# Side-chain swaps in a minibinder against ATP phosphoribosyltransferase

The target is ATP phosphoribosyltransferase from Blumeria graminis f. sp. tritici, possibly a single domain of it: MPKLIYLAAQRFVLCQYNMERAILDSALKITPGKRAPTINALEEEGWVAVSAMVEKKEIATIMDQLAKVGATDILILNIVNSRGI

The starting design is a helical minibinder of 79 residues: SGGPSIAEILIRAAEAIVRGGPPFGPEVVRLMEQVNASNDAREQLRLMLRALEIHRDRASPKNRARFQAHVDEAERELQ

The site spans the target's strands and adjoining loops. Leu75, Leu77 and Ile79 offer hydrophobic surface, while Gln16, Asn18, Asn40, Glu43 and Asp73 offer polar partners. The binder meets it mainly with its first two helices and the loop between them. Every structure and outcome here is computed, so nothing said about binding has been measured. Each trial is built on, and compared with, the best design so far.

## Trial 1: S5F and N36L

The binder's loop residue Ser5 rests against target Arg83, and its Asn36, in helix 2, hydrogen-bonds to the backbone of target Asn78. The variant comes out far behind in the prediction, with no reliable pose. Leucine cannot make that bond, though the bulky phenylalanine could also be responsible.

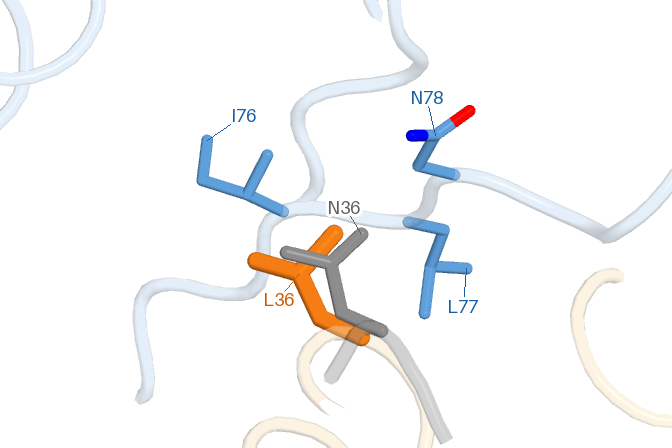
N36L beside target Ile76, Leu77 and Asn78, with the old side chain gray, the new one orange and target residues blue. Only one of the repeated predictions is pictured each time, with dashes for its possible hydrogen bonds; the text goes by what most predictions agree on, which may be fewer bonds.

## Trial 2: R19P and A59G

Both binder positions lie in loops: Arg19 leans on target Asn40, and Ala59 grazes target Glu43. In the prediction the pair comes out behind, and its placement is uncertain. Proline restricts a backbone and glycine loosens it, so either might disturb its loop.

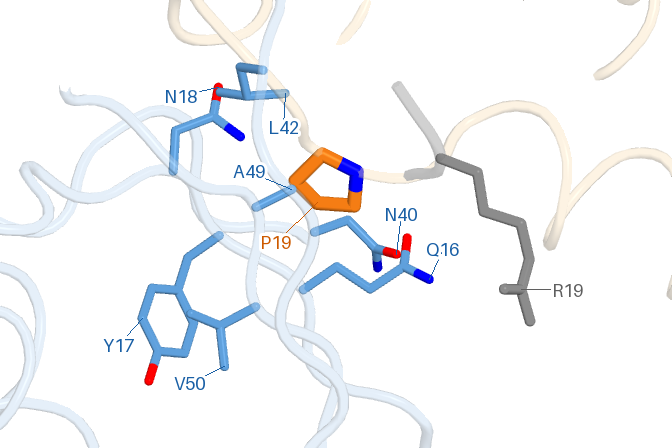
R19P overlaid on the earlier pose, near target Gln16, Asn18, Asn40 and Leu42.

## Trial 3: F24N

Phe24, in the loop after the binder's first helix, nestles among target Gln16, Tyr17, Asn18, Ala49, Asp73 and Leu75, and its backbone bonds to Asn18. Asparagine comes out far behind in the prediction, without a convincing pose. A small polar amide probably cannot fill the space the ring occupies.

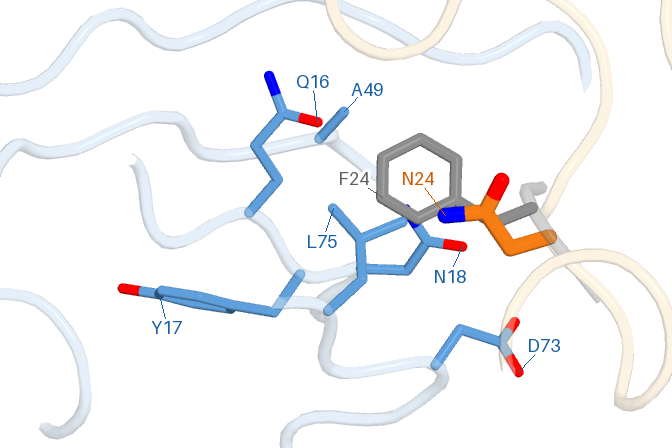
F24N overlaid on the earlier pose, among target Gln16, Tyr17, Asn18, Ala49, Asp73 and Leu75.

## Trial 4: I11L and Q44I

The binder's Ile11, in helix 1, contacts target Ile5 and Ile79, while its Gln44, in helix 3, touches target Val80. These swaps put the design far behind in the prediction and leave its docking unresolved. Both new side chains are hydrophobic, so matching a nonpolar neighbor seems insufficient, but their effects cannot be separated.

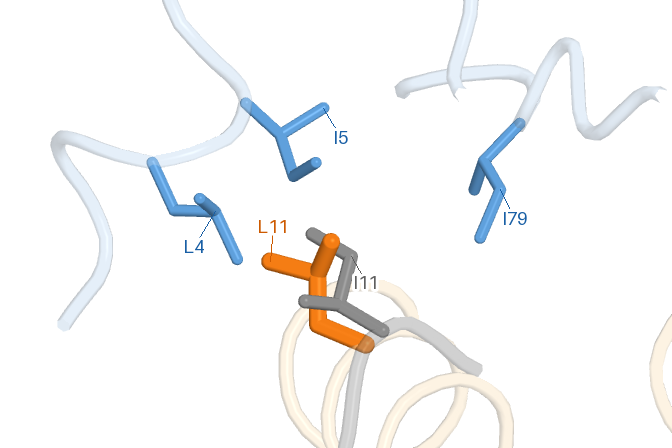
I11L overlaid on the earlier pose, near target Leu4, Ile5 and Ile79.

## Trial 5: M32V and A59K

From helix 2, binder Met32 reaches target Leu75 and Leu77; binder Ala59 only brushes target Glu43. This variant comes out behind in the prediction, and no dependable complex emerges. Valine may be too short to reach the leucines, although the lysine's share is unknown.

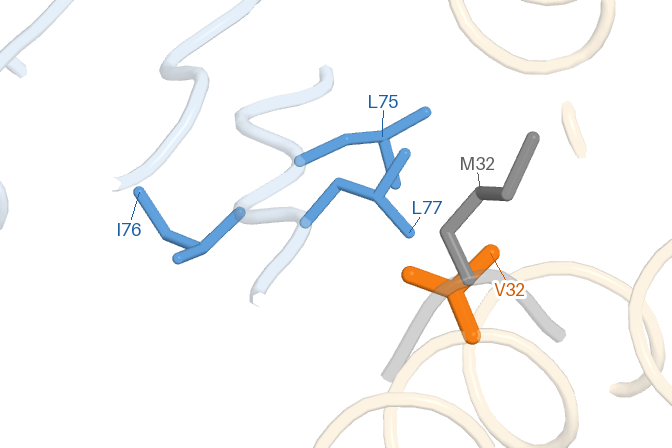
M32V beside target Leu75, Ile76 and Leu77.

## Trial 6: A7L and P22N

Binder Ala7, in helix 1, sits against target Asn81, and the binder's loop residue Pro22 skims target Leu42 and Glu43. The prediction places the pair behind, with no trustworthy pose. Leucine might crowd its polar neighbor, or losing proline might relax the loop.

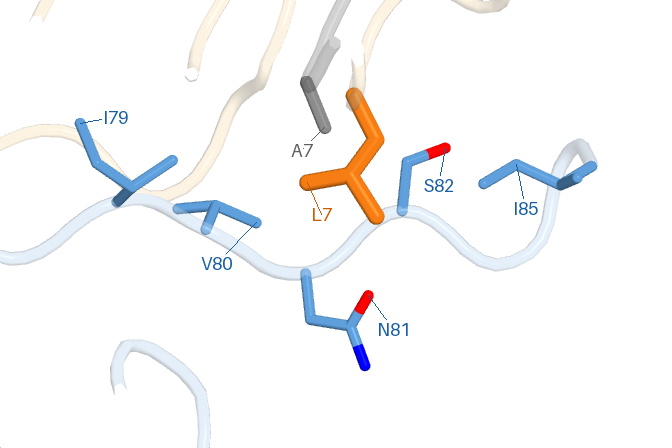
A7L near target Ile79, Val80, Asn81 and Ser82.

## Trial 7: F24I

This swap puts a branched hydrocarbon where binder Phe24 fills the space between target Gln16, Asn18, Leu75 and their neighbors. It comes out far behind in the prediction and cannot be placed with confidence. Hydrophobicity alone apparently does not replace a broad, flat ring.

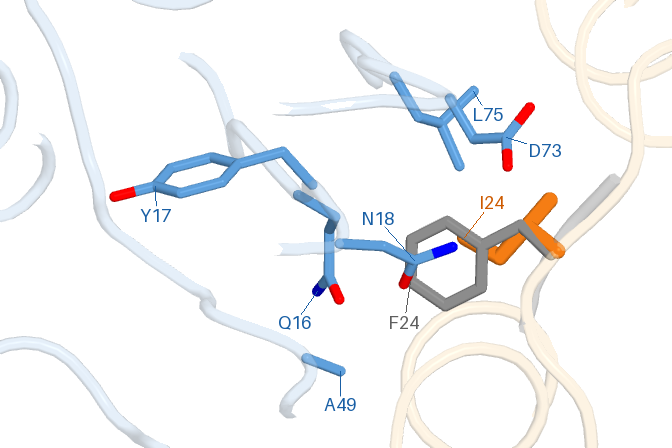
F24I among target Gln16, Tyr17, Asn18, Ala49, Asp73 and Leu75.

## Trial 8: G25A

The binder's loop residue Gly25 hydrogen-bonds through its backbone to target Asp73. Adding just a methyl group sends the design far behind in the prediction, with no settled pose. The loop may need a backbone conformation that favors glycine, or there may be no room for a side chain.

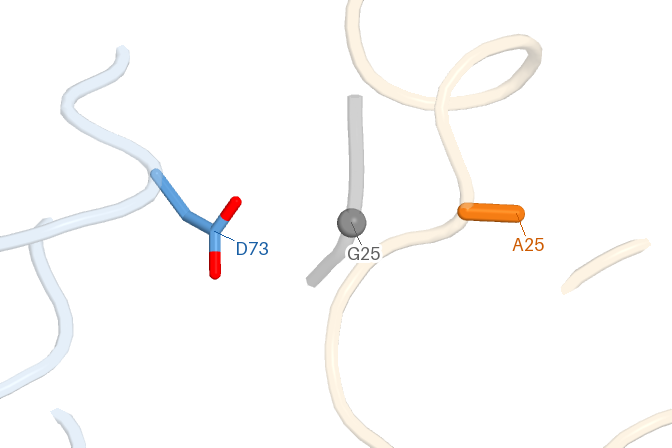
G25A beside target Asp73.

## Trial 9: G25A and A59Q

The swap at binder Gly25, whose backbone bonds to target Asp73, is now paired with one at binder Ala59, on the fringe of target Glu43. Again the variant comes out far behind in the prediction, its position undefined. G25A does this by itself, and glutamine offers no evident rescue.

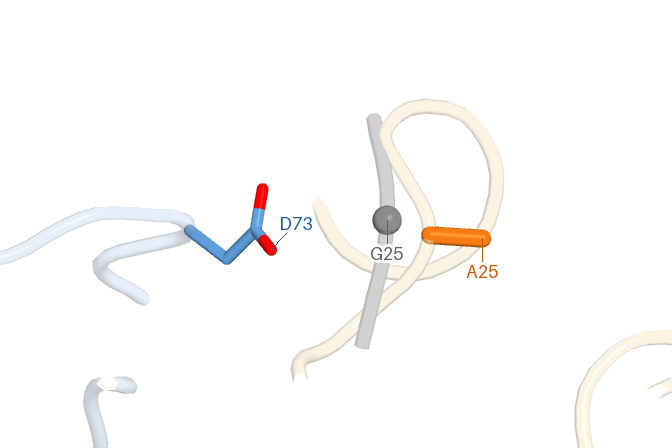
G25A overlaid on the earlier pose, beside target Asp73.

## Trial 10: N63A

Asn63, in the binder's fourth helix, hydrogen-bonds to target Glu43. With alanine the design comes out behind in the prediction and lacks a reliable pose. A methyl group cannot donate to a carboxylate, which suggests that this bond helps secure the binder.

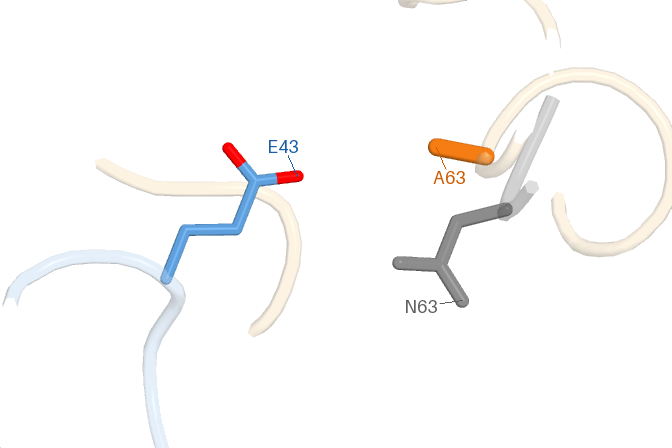
N63A beside target Glu43.

## Trial 11: P23G and M32F

The binder's loop residue Pro23 lies against target Leu42 and Glu44, and binder Met32 against target Leu75 and Leu77. Together the swaps come out behind in the prediction, with the docking in doubt. Glycine removes packing surface and rigidity, so this says little about phenylalanine on its own.

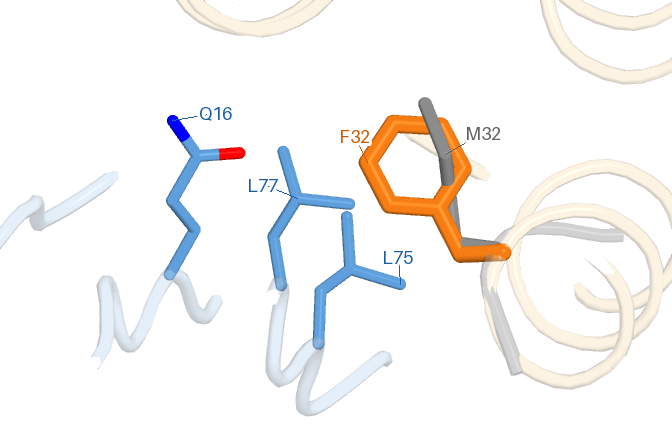
M32F near target Gln16, Leu75 and Leu77.

## Trial 12: V29R

Binder Val29, in helix 2, touches target Asp73. Arginine comes out behind in the prediction, and no clear binding mode appears. A salt bridge looks plausible on paper, but the long side chain may fit poorly where a compact one sat.

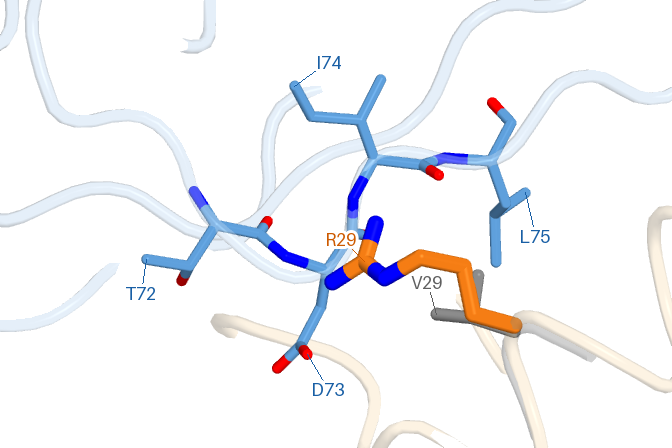
V29R overlaid on the earlier pose, near target Thr72, Asp73, Ile74 and Leu75.

## Trial 13: V18A and S60H

Binder Val18, in helix 1, contacts target Gln16 and bonds through its backbone to target Asn40. The binder's loop residue Ser60 bonds to target Glu43 through both backbone and side chain. The pair comes out ahead in the prediction, and both swaps are carried forward.

The backbone bonds survive, while the Gln16 contact and the serine's side-chain bond drop out, and binder Val29 gains target Leu75. The smaller alanine may let the binder settle differently, but neither swap can be credited alone.

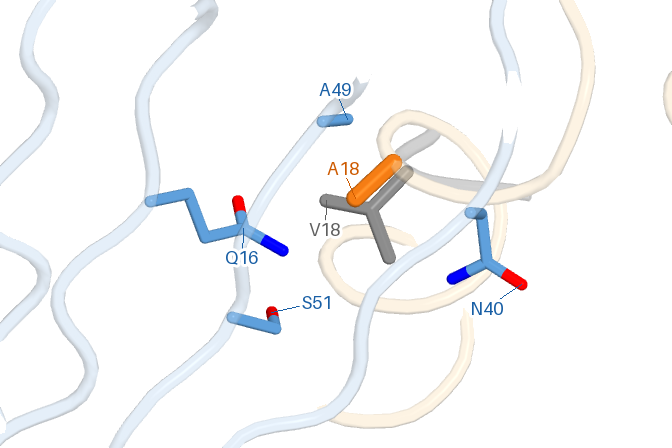
V18A near target Gln16, Asn40, Ala49 and Ser51.

## Trial 14: I11M and E15Q

In the binder's first helix, Ile11 now rests on target Ile79, and Glu15 lightly touches target Leu14 and Gln16. Coming out ahead in the prediction, this variant becomes the best design so far.

Met11 contacts target Leu14, Gln15 remains peripheral, and binder Val35 picks up target Leu77. Flexible methionine may adapt to this surface better than branched side chains, though removing the charge at position 15 could matter as much.

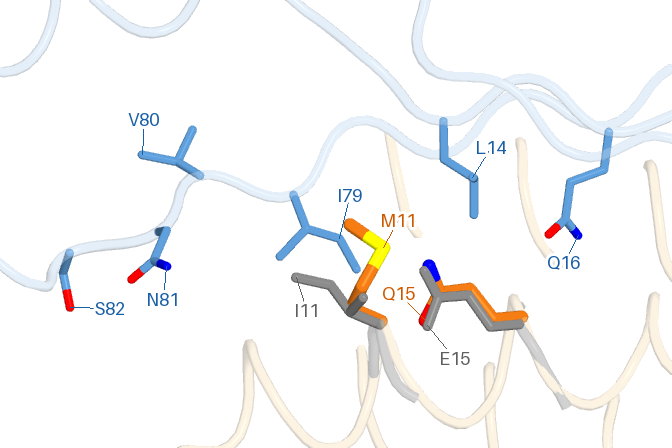
I11M and E15Q near target Leu14, Gln16, Ile79 and Asn81.

## Trial 15: P22A and H60F

Binder Pro22 skims target Leu42 and Glu43, and the backbone of binder His60 bonds to Glu43. This combination comes out behind in the prediction.

Phe60 lies against Glu43 without the bond, and Ala22 just grazes Leu42. Binder Ala18 loses its bond to target Asn40 and a marginal contact with target Gln16, while binder Pro23 leaves Leu42. The loop seems to shift, and either swap could be the cause.

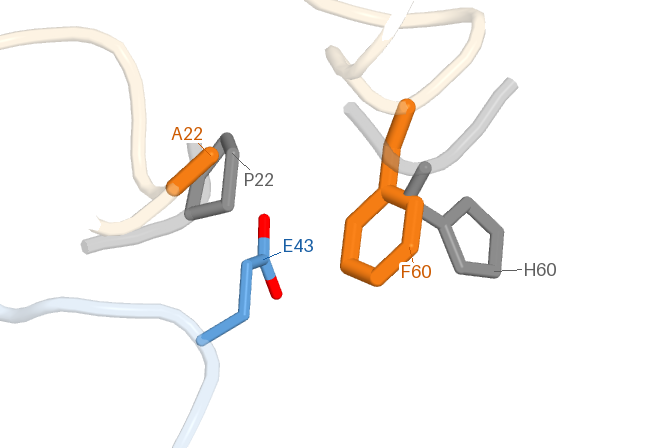
The H60F and P22A variant, with target Glu43.

## Trial 16: F24L

Binder Phe24 still sits among target Gln16, Tyr17, Asn18, Asp73 and Leu75. Leucine comes out far behind in the prediction, with no credible pose. Alongside asparagine and isoleucine, this points to a need for the ring's size and flatness.

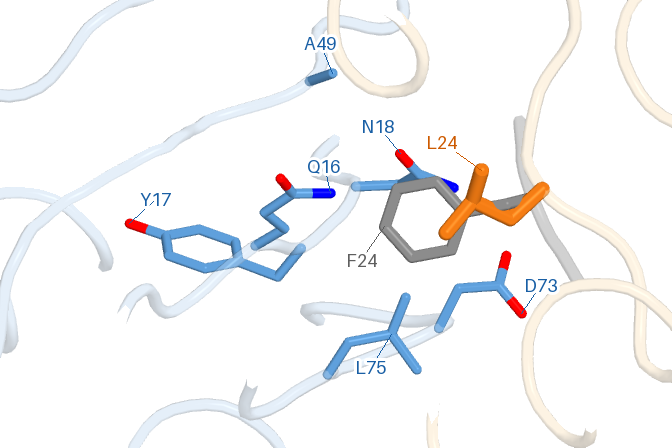
F24L among target Gln16, Tyr17, Asn18, Ala49, Asp73 and Leu75.

## Trial 17: R19L and P23Y

In the same binder loop, Arg19 contacts target Asn40, and Pro23 contacts target Leu42 and Glu44. The prediction puts the variant far behind and cannot place it reliably. Both positions have now been changed twice, always with another swap, so their importance to the loop remains an inference.

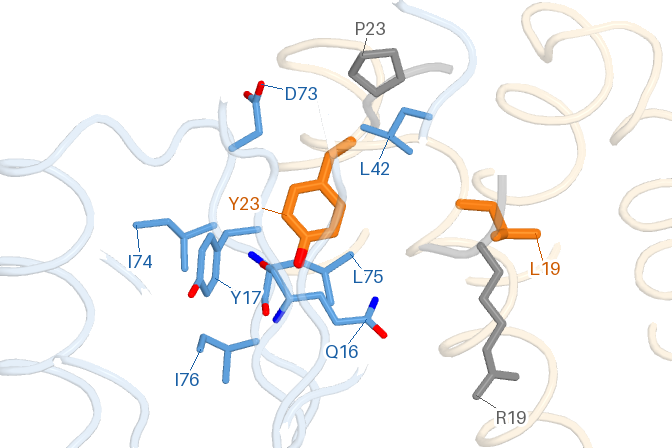
P23Y and R19L overlaid on the earlier pose, near target Gln16, Tyr17, Leu42 and Asp73.

## Trial 18: M32Y

Binder Met32, in helix 2, at this point touches only target Leu75. Tyrosine comes out ahead in the prediction and is kept.

Tyr32 covers target Leu75 and Leu77 and hydrogen-bonds to target Gln16. Binder Val28 gains Leu75, and binder Gln44 bonds to the backbone of target Asn78 and Val80. Meanwhile binder Pro23 loses target Leu42, and binder Asn36 loses Leu77. The ring likely suits the leucines while its hydroxyl finds a polar partner. Phenylalanine lacks that hydroxyl, but it was tried only with P23G, so the comparison is not clean.

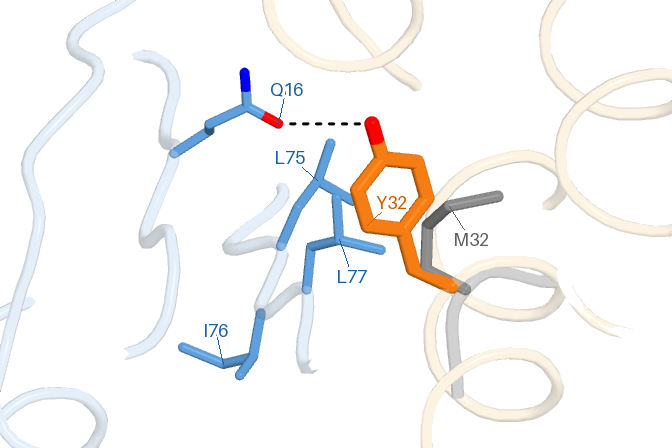
M32Y beside target Gln16, Leu75, Ile76 and Leu77.

## The resulting design

The best design overall carries I11M, E15Q, V18A, M32Y and S60H: SGGPSIAEILMRAAQAIARGGPPFGPEVVRLYEQVNASNDAREQLRLMLRALEIHRDRAHPKNRARFQAHVDEAERELQ

It comes out far ahead of the start in the prediction, with a confidently modelled interface. In this model, binder Met11 lies against target Ile79, and binder Ala18 touches target Gln16.

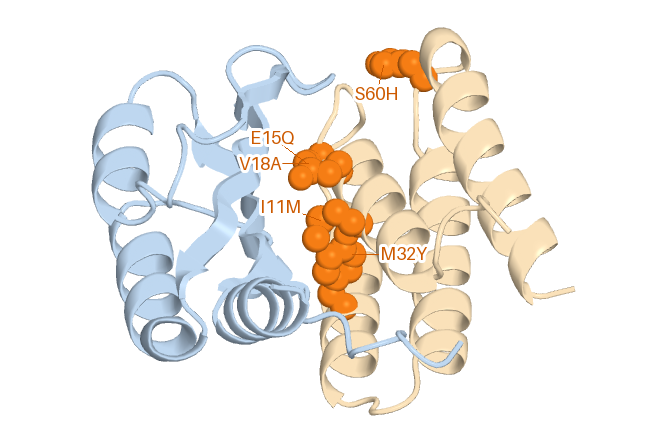
The whole final complex, with the target pale blue, the binder pale orange and side chains that differ from the start as orange spheres.

## What this target wants

The predictions most clearly favor Phe24 and Gly25 in the binder's loop: a flat aromatic ring between target Gln16, Asn18 and Leu75, then a glycine whose backbone meets target Asp73. At binder position 32 they favor tyrosine, which combines packing on target Leu75 and Leu77 with a bond to target Gln16.

Around these, the favored design sets the binder's compact Val28 and Val29 against target Leu75, and its Leu10 and Met11 against target Ile79. Polar groups hold the edges. Binder Asn63 and the backbones of Gly21 and His60 engage target Glu43, while the amides of binder Asn36 and Gln44 bond to the backbone around target Asn78. Met11, Gln15, Ala18 and His60 are supported only as pairs of swaps.

The predictions argue against aliphatic or small polar replacements for binder Phe24, even alanine at 25, arginine at 29, and removing the hydrogen-bond donor at 63. More tentatively, they discourage replacing the binder's Arg19, Pro22 or Pro23, or making its Asn36 or Gln44 hydrophobic.